Client: The target is the transcription antitermination factor NusB from Lactobacillus: MNQHESRKVAMQAVYLANQELDLSAEDVEAKVVATLNLKQLSAYSKKLVEGVLENREDLQSELTNHLKKGWRLERVSQIVVAIMEVALFEIK

The starting design is an antibody Fv: VH: EVQLQQSGVELVRAGSSVKMSCKASGYTFTLYAMNWVKQRPGQGLEWIGYNHPLIDLVAYNEKFKGKTTLTVDKSSSTAYMQLRSLTSEDSAVYFCARLPEGRSKNPGYYWGQGTTLTVSS VL: DIQMTQIPSSLSASLGDRVSISCRASQDISNRLNWYQQKPDGTIKLLIYFASNLQSGVPSRFSGSGSGTDYSLTISNLEQEDIATYFCQQSRPLTYTFGGGTKLEIK

Here is the predicted structure of the unmutated complex.
């Protein structure tokens, strides 16, 4: 699995995780592996998923600071939020 | 105005396949998952699965994995569901739907009008 | 899979009554619960999302409550237009599940 495909899997995992805020990274990873019929996550996918989940509050706060005045992340498409969280984590 | 316009009534023979459509308009198709739901006469609603077009995420109810294939055509904002190896148990109304996501305060939800499938022996 | 047990399966009440419909999940769904109304003509609309948030355009006589595994839809001051079947739906990702439905009749 190349890095581009690994990033896509991480975005799928973060999208699912943001809807299941009470799941651990391990539980999210297991659900994604089962859903996509993977043997396992790549090391890069796992790093992205765990990094985003460990830093979710800070990442969401930073994204909120870049929204239009009066807007909140909950009004943005949840897949867009997930994509931005992965991207922001990656550049840090 | 958001609309989910489903294809028309289907009458098909047992053992065959059918592919039904759901054309979305009035919102950005790729930003939201498209769900499919089955309702047999006199029974409740049964979730089949969804396809999220932006990230190519397809999720199925395990009961339907061998029965159904969910696809999308992003250029026409159309979702498709194919059912194969049809039996009388597949006779139902099938809905496409954009359902609320998690804790989102985005109130966008929409149901199609349903497609009635009748499978004859 | 998360099973949803919806009670009662049918309900008969008078105009102006207050009724409640119960949904119990087989495990904690952390307020990921929606309520839908299906009119006799088959059309379906969302009433409540995330357990207690009233959807825009839905009359305030509808309300949702609950947490964990136990959730309720309450309809106050029943009106003729409330004749419908009501469904709960858990919205945890990958395996969404509907309750069995509650058919409401006005006598």
């Amino acid at each position: 699995m190349n890095q581009h495909e690994s990033r896509k899997v991480a975005m799928q995992a973060v999208y699912l995780a943001n809807q299941e805020l009470d799941l651990s990274a391990e539980d999210v990873e297991a659900k994604v592996v089962a859903t996509l019929n993977l043997k396992q996550l790549s090391a890069y996918s796992k790093k992205l998923v765990e990094g985003v989940l460990e830093n979710r509050e800070d990442l969401q706060s930073e994204l909120t600071n870049h929204l239009k005045k009066g807007w909140r992340l909950e009004r943005v498409s949840q897949i867009v939020v997930a994509i931005m969280e992965v991207a922001l984590f990656e550049i840090k | 105005e958001v609309q989910l316009q489903q294809s028309g009534v289907e009458l098909v023979r047992a053992g065959s396949s059918v592919k039904m459509s759901c054309k979305a308009s009035g919102y950005t198709f790729t930003l939201y998952a498209m769900n499919w739901v089955k309702q047999r006469p006199g029974q409740g609603l049964e979730w089949i699965g969804y396809n999220h077009p932006l990230i190519d995420l397809v999720a199925y109810n395990e009961k339907f994995k061998g029965k159904t294939t969910l696809t999308v055509d992003k250029s026409s904002s159309t979702a498709y569901m194919q059912l194969r190896s049809l039996t009388s148990e597949d006779s139902a109304v099938y809905f496409c739907a954009r359902l609320p996501e998690g804790r989102s305060k985005n109130p966008g939800y929409y149901w199609g009008q349903g497609t009635t499938l009748t499978v004859s022996s | 899979d998360i099973q949803m047990t919806q009670i009662p399966s049918s309900l008969s009440a008078s105009l102006g009554d207050r009724v409640s419909i119960s949904c119990r999940a087989s495990q904690d769904i952390s307020n990921r619960l929606n309520w839908y109304q299906q009119k006799p003509d088959g059309t379906i609309k969302l009433l409540i999302y995330f357990a207690s948030n009233l959807q825009s355009g839905v009359p305030s006589r509808f309300s949702g409550s609950g947490s964990g595994t136990d959730y309720s839809l309450t309809i106050s001051n029943l009106e003729q237009e409330d004749i419908a079947t009501y469904f709960c739906q858990q919205s945890r990702p990958l395996t969404y599940t509907f309750g069995g439905g509650t058919k409401l009749e006005i006598k």

How does it sit?

Consultant: Every structure and binding effect here is computed, not measured. HC and LC mark the antibody's heavy and light chains, each numbered sequentially.

In CDR-H2, HC H52, L54, I55 and L57 cover a largely hydrophobic helical surface around target Q12, Y15, L16, I79 and I83. CDR-H1 meets target S77, while CDR-H3 spans target Y15, Q19 and E74. LC P93 and L94 rest against target L16, and LC R92 forms a salt bridge with target E20.

Client: What does HC E101T do?

Consultant: The glutamate lies against target Y15 and hydrogen bonds to it. With threonine, predicted affinity is far lower, so the starting design remains the parent. No reliable pose emerges, but a short, beta-branched residue may lack reach or distort CDR-H3.

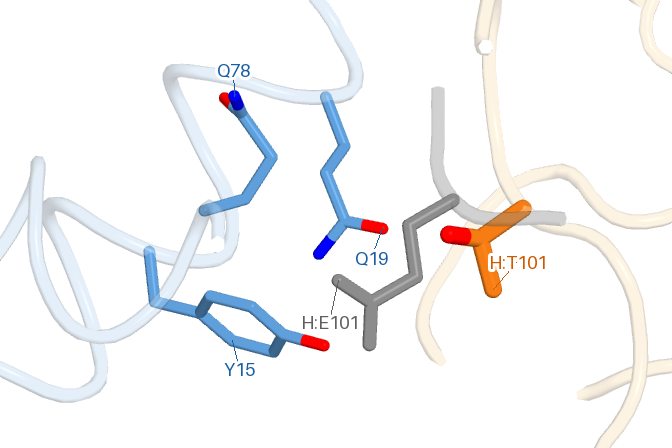
HC E101T near target Y15, Q19 and Q78, with the old side chain gray, the new one orange and target residues blue. Each close-up shows one of several predicted models, with close polar atoms joined by dashes; the text follows the consensus of the predictions, so the two can differ.

Client: And HC E101L and K105N with LC S30V?

Consultant: HC E101 holds target Y15, HC K105 pairs backbones with target E74, and LC S30 grazes target D22. Predicted affinity is about unchanged, and the parent stays. The leucine leans on target Q78, while the other replacements make only faint contact. The hydrogen bond to target Y15 therefore seems dispensable, at least in this combination.

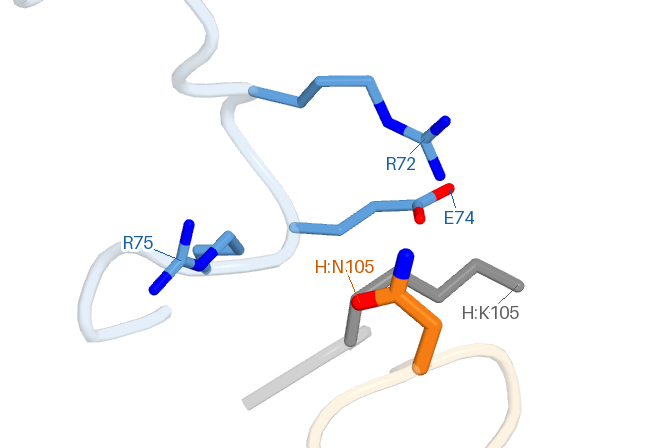
HC K105N beside target R72, E74 and R75.

Client: What about HC R103K?

Consultant: The arginine rests on target L21. This variant is predicted to bind about as tightly and is not kept. Lysine finds no lasting partner, while HC L31 gains contact with target S77 and HC K105 loses some with target E74. The arginine's contact probably contributes little.

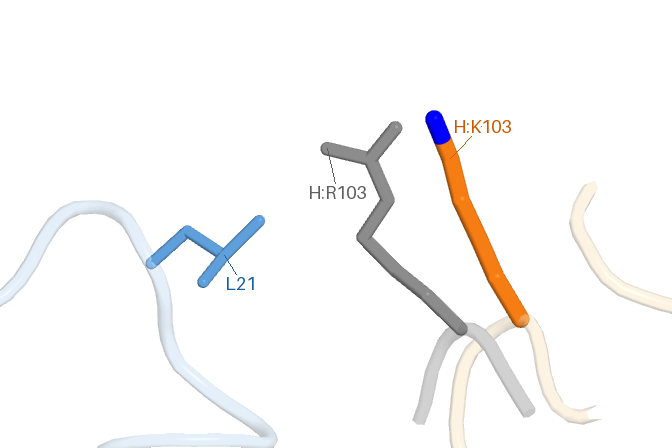
HC R103K beside target L21.

Client: How about HC S104W with LC S30L and Y96L?

Consultant: HC S104 hydrogen bonds to the target E74 backbone and touches target Q78; LC S30 and Y96 skim target D22 and Q19, respectively. Predicted affinity holds level, leaving the parent in place. Tryptophan lies against target E74, LC L30 meets target D22, and LC L96 has no steady partner. The new packing may offset losses that include both hydrogen bonds to target E74.

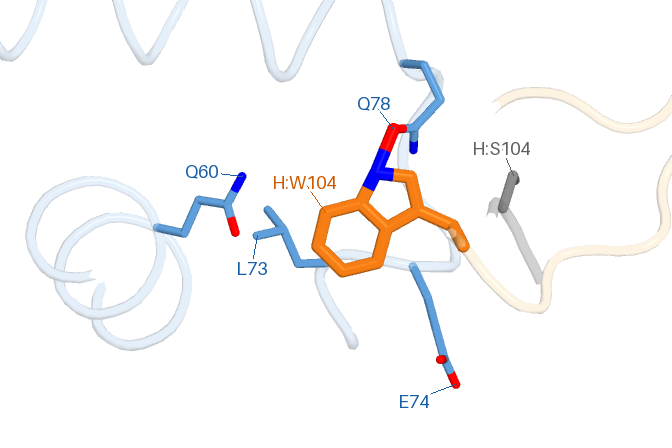
HC S104W among target Q60, L73, E74 and Q78.

Client: What happens with HC Y32R, L54I and S104V?

Consultant: HC Y32 touches target S77, HC L54 covers target I79 and I83, and HC S104 bonds to target E74. The variant is predicted to bind far more weakly and is dropped. Without a trustworthy pose, contacts cannot explain why, and no single mutation can be blamed.

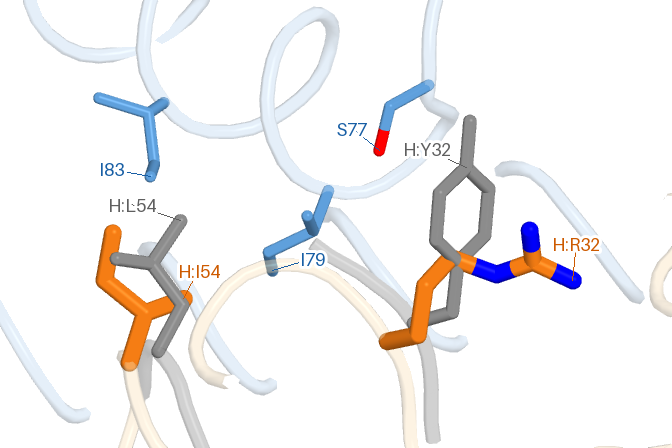
HC L54I and Y32R near target S77, I79 and I83.

Client: And HC E101L with LC R92H and Y96V?

Consultant: HC E101 bonds to target Y15, LC R92 pairs with target E20, and LC Y96 brushes target Q19. Predicted affinity is much lower, with no dependable pose, so the parent stands. Since HC E101L is tolerated in another combination, suspicion falls on the LC mutations. Mostly neutral histidine would be a poor substitute in a salt bridge.

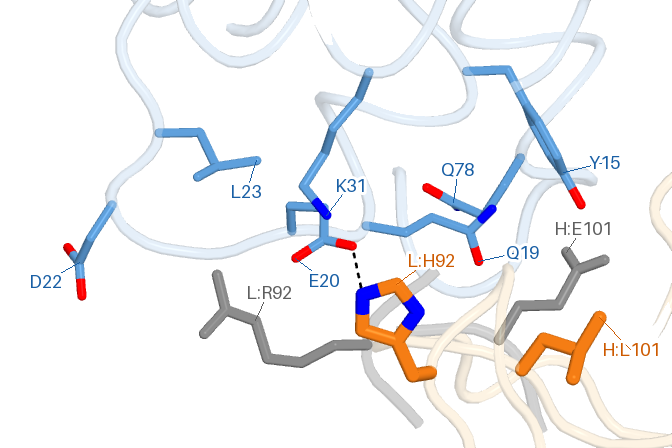
LC R92H and HC E101L with target Y15, Q19, E20 and Q78.

Client: What do HC K105T and N106D give?

Consultant: The lysine touches target E74 and pairs with its backbone; the asparagine only skirts target E74 and R75. This variant is predicted to bind more tightly and becomes the parent. Contacts stay the same and do not explain the gain. Aspartate might complement the positive target R75, but neither mutation is isolated.

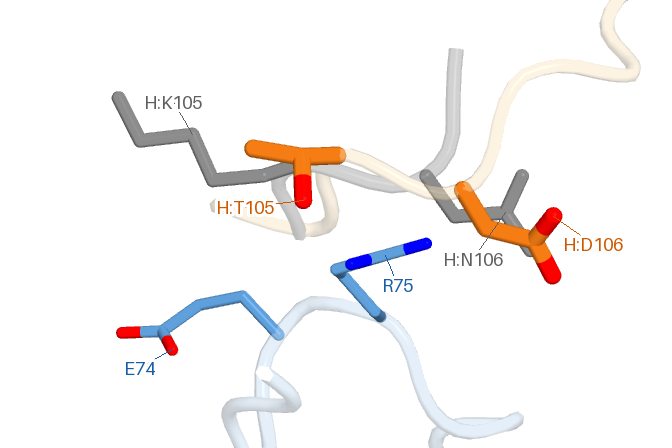
HC K105T and N106D beside target E74 and R75.

Client: What of HC E101H with LC L94Y?

Consultant: The glutamate bonds to target Y15, and the leucine nestles against target L16, K31 and T35. Predicted affinity is lower, so neither mutation is kept. Histidine preserves the bond, but tyrosine loses target T35, and HC S104 and T105 lose their hydrogen bonds to target E74. The rings may nudge the loops out of position.

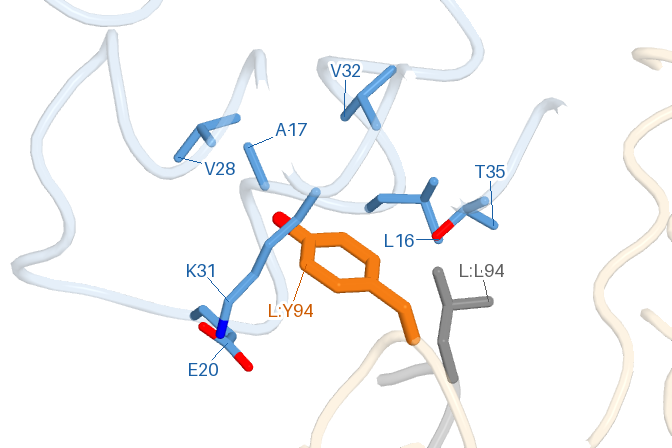
LC L94Y among target L16, K31, T35 and their neighbours.

Client: And HC L31D with D106N?

Consultant: The leucine's backbone bonds to target S77, while HC D106 lightly touches target E74 and R75. The pair is predicted to bind more weakly and is discarded. HC D31 only grazes target S77, I79 and V80, and HC N106 has no stable contact. Charge beside hydrophobic residues could be costly, as could undoing HC N106D.

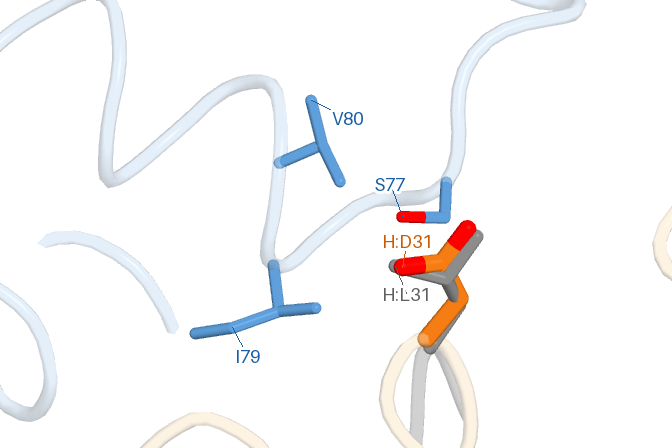
HC L31D near target S77, I79 and V80.

Client: How does HC D56H with LC L94H fare?

Consultant: The aspartate forms a salt bridge with target K8; the leucine touches target L16, K31 and T35. Predicted affinity barely moves, and the parent stays. HC H56 hydrogen bonds to target K8, perhaps replacing the bridge, while LC H94 retains target L16 and K31. Contact with target T35 appears optional.

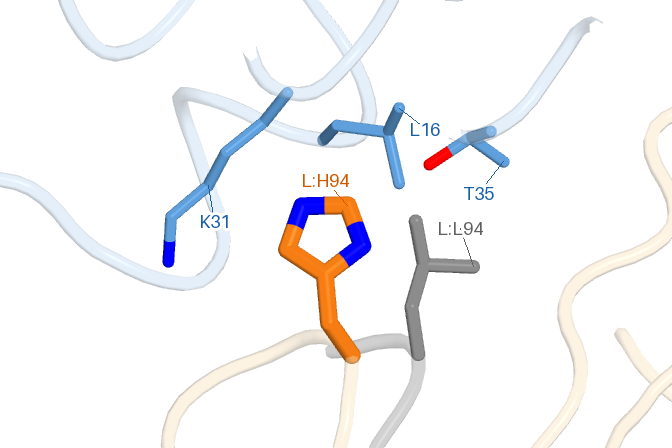
LC L94H beside target L16, K31 and T35.

Client: What about HC A33P alone?

Consultant: The alanine just reaches target Y15. With proline, predicted affinity is higher, and this becomes the parent. The contact remains marginal, so it offers no explanation. Proline restricts the backbone and may hold CDR-H1 in a suitable shape.

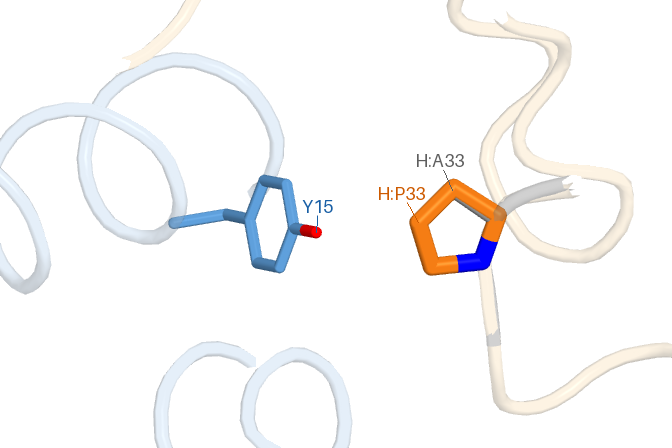
HC A33P beside target Y15.

Client: And HC D56E with S104T?

Consultant: The aspartate lies against target K8 in a salt bridge, and the serine bonds to the target E74 backbone. The variant is predicted to bind more weakly and is set aside. Glutamate keeps the bridge without the close packing, threonine merely brushes target Q78, and both hydrogen bonds to target E74 disappear. Beta branching may suit HC position 104 poorly, which would also fit the valine variant, though neither isolates it.

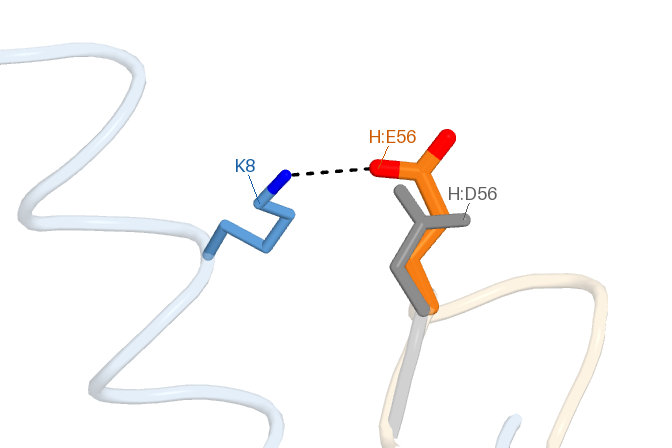
HC D56E beside target K8.

Client: What does HC I55Q do?

Consultant: The isoleucine fits against target Q12, Y15 and I79, with its backbone bonded to that glutamine. Predicted affinity is lower, so the parent is retained. The pose shifts: HC Q55 meets target M11 and I83, HC H52 leaves target Y15, and HC D56 loses its salt bridge. New contacts, including an HC V58 backbone bond to target Q12, apparently fail to compensate.

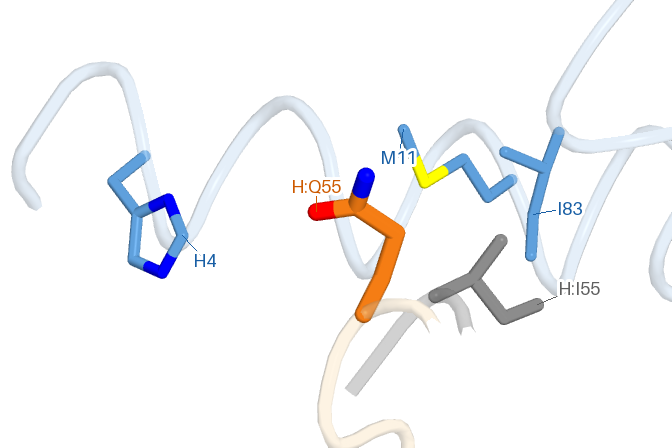
HC I55Q near target H4, M11 and I83, with the old binder laid onto the new pose.

Client: How about LC R32Y?

Consultant: The arginine hydrogen bonds to the target Q19 backbone. Predicted affinity is essentially the same, and the parent carries on. Tyrosine loses that bond and only skims target Q19 and L21, which suggests the bond adds little.

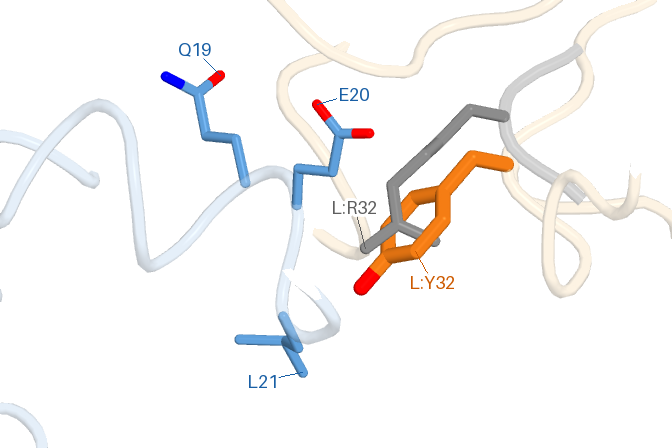
LC R32Y beside target Q19, E20 and L21.

Client: And HC H52Q, I55Q and T105K together?

Consultant: The histidine and isoleucine both touch target Y15 and I79, the isoleucine also meets target Q12, and the threonine pairs backbones with target E74. This combination is predicted to bind more tightly and becomes the parent.

HC Q52 and Y50 now hydrogen bond to target Q12. HC Q55 lies against target K8, I79 and I83, bonding to that lysine through its own backbone. HC L57 trades target Y15 and L16 for L36, while HC K105 scarcely reaches target E74. Since HC I55Q alone lowers predicted affinity, the glutamines may cooperate, although a contribution from HC T105K cannot be excluded.

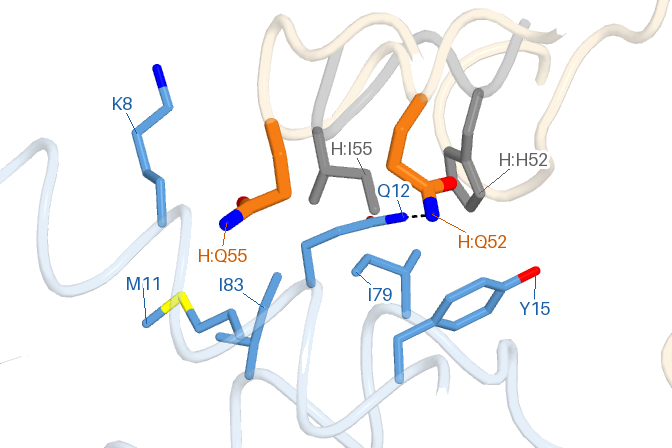
HC I55Q and H52Q among target K8, M11, Q12, Y15, I79 and I83.

Client: Which design is best overall?

Consultant: This last parent, which differs from the start by HC A33P, H52Q, I55Q and N106D. It is predicted to bind far more tightly than the starting design, with moderate confidence in the modelled interface. Its sequence is: VH: EVQLQQSGVELVRAGSSVKMSCKASGYTFTLYPMNWVKQRPGQGLEWIGYNQPLQDLVAYNEKFKGKTTLTVDKSSSTAYMQLRSLTSEDSAVYFCARLPEGRSKDPGYYWGQGTTLTVSS VL: DIQMTQIPSSLSASLGDRVSISCRASQDISNRLNWYQQKPDGTIKLLIYFASNLQSGVPSRFSGSGSGTDYSLTISNLEQEDIATYFCQQSRPLTYTFGGGTKLEIK

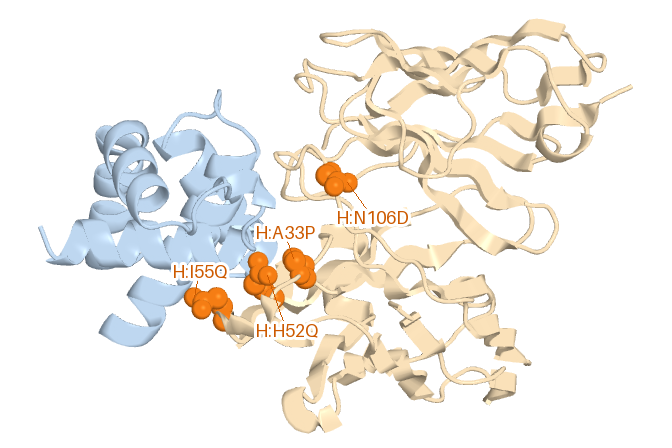
The final complex, with the target pale blue, the binder pale orange and the side chains that differ from the start as orange spheres.

Client: So what does this target want from a binder?

Consultant: The predictions favor leucine at HC 54 over target I79 and I83, flanked by glutamines at HC 52 and 55 that combine packing with hydrogen bonds to target Q12 and K8. They also favor glutamate at HC 101 against target Y15, arginine at LC 92 opposite target E20, and nonpolar LC P93 and L94 near target L16 and K31. At the margins, proline suits HC 33, and aspartate may suit HC 106.

They argue against threonine at HC 101 and against HC I55Q on its own. Less certainly, because the mutations come in groups, they disfavor beta branching at HC 104, aspartate at HC 31 and losing the positive charge at LC 92.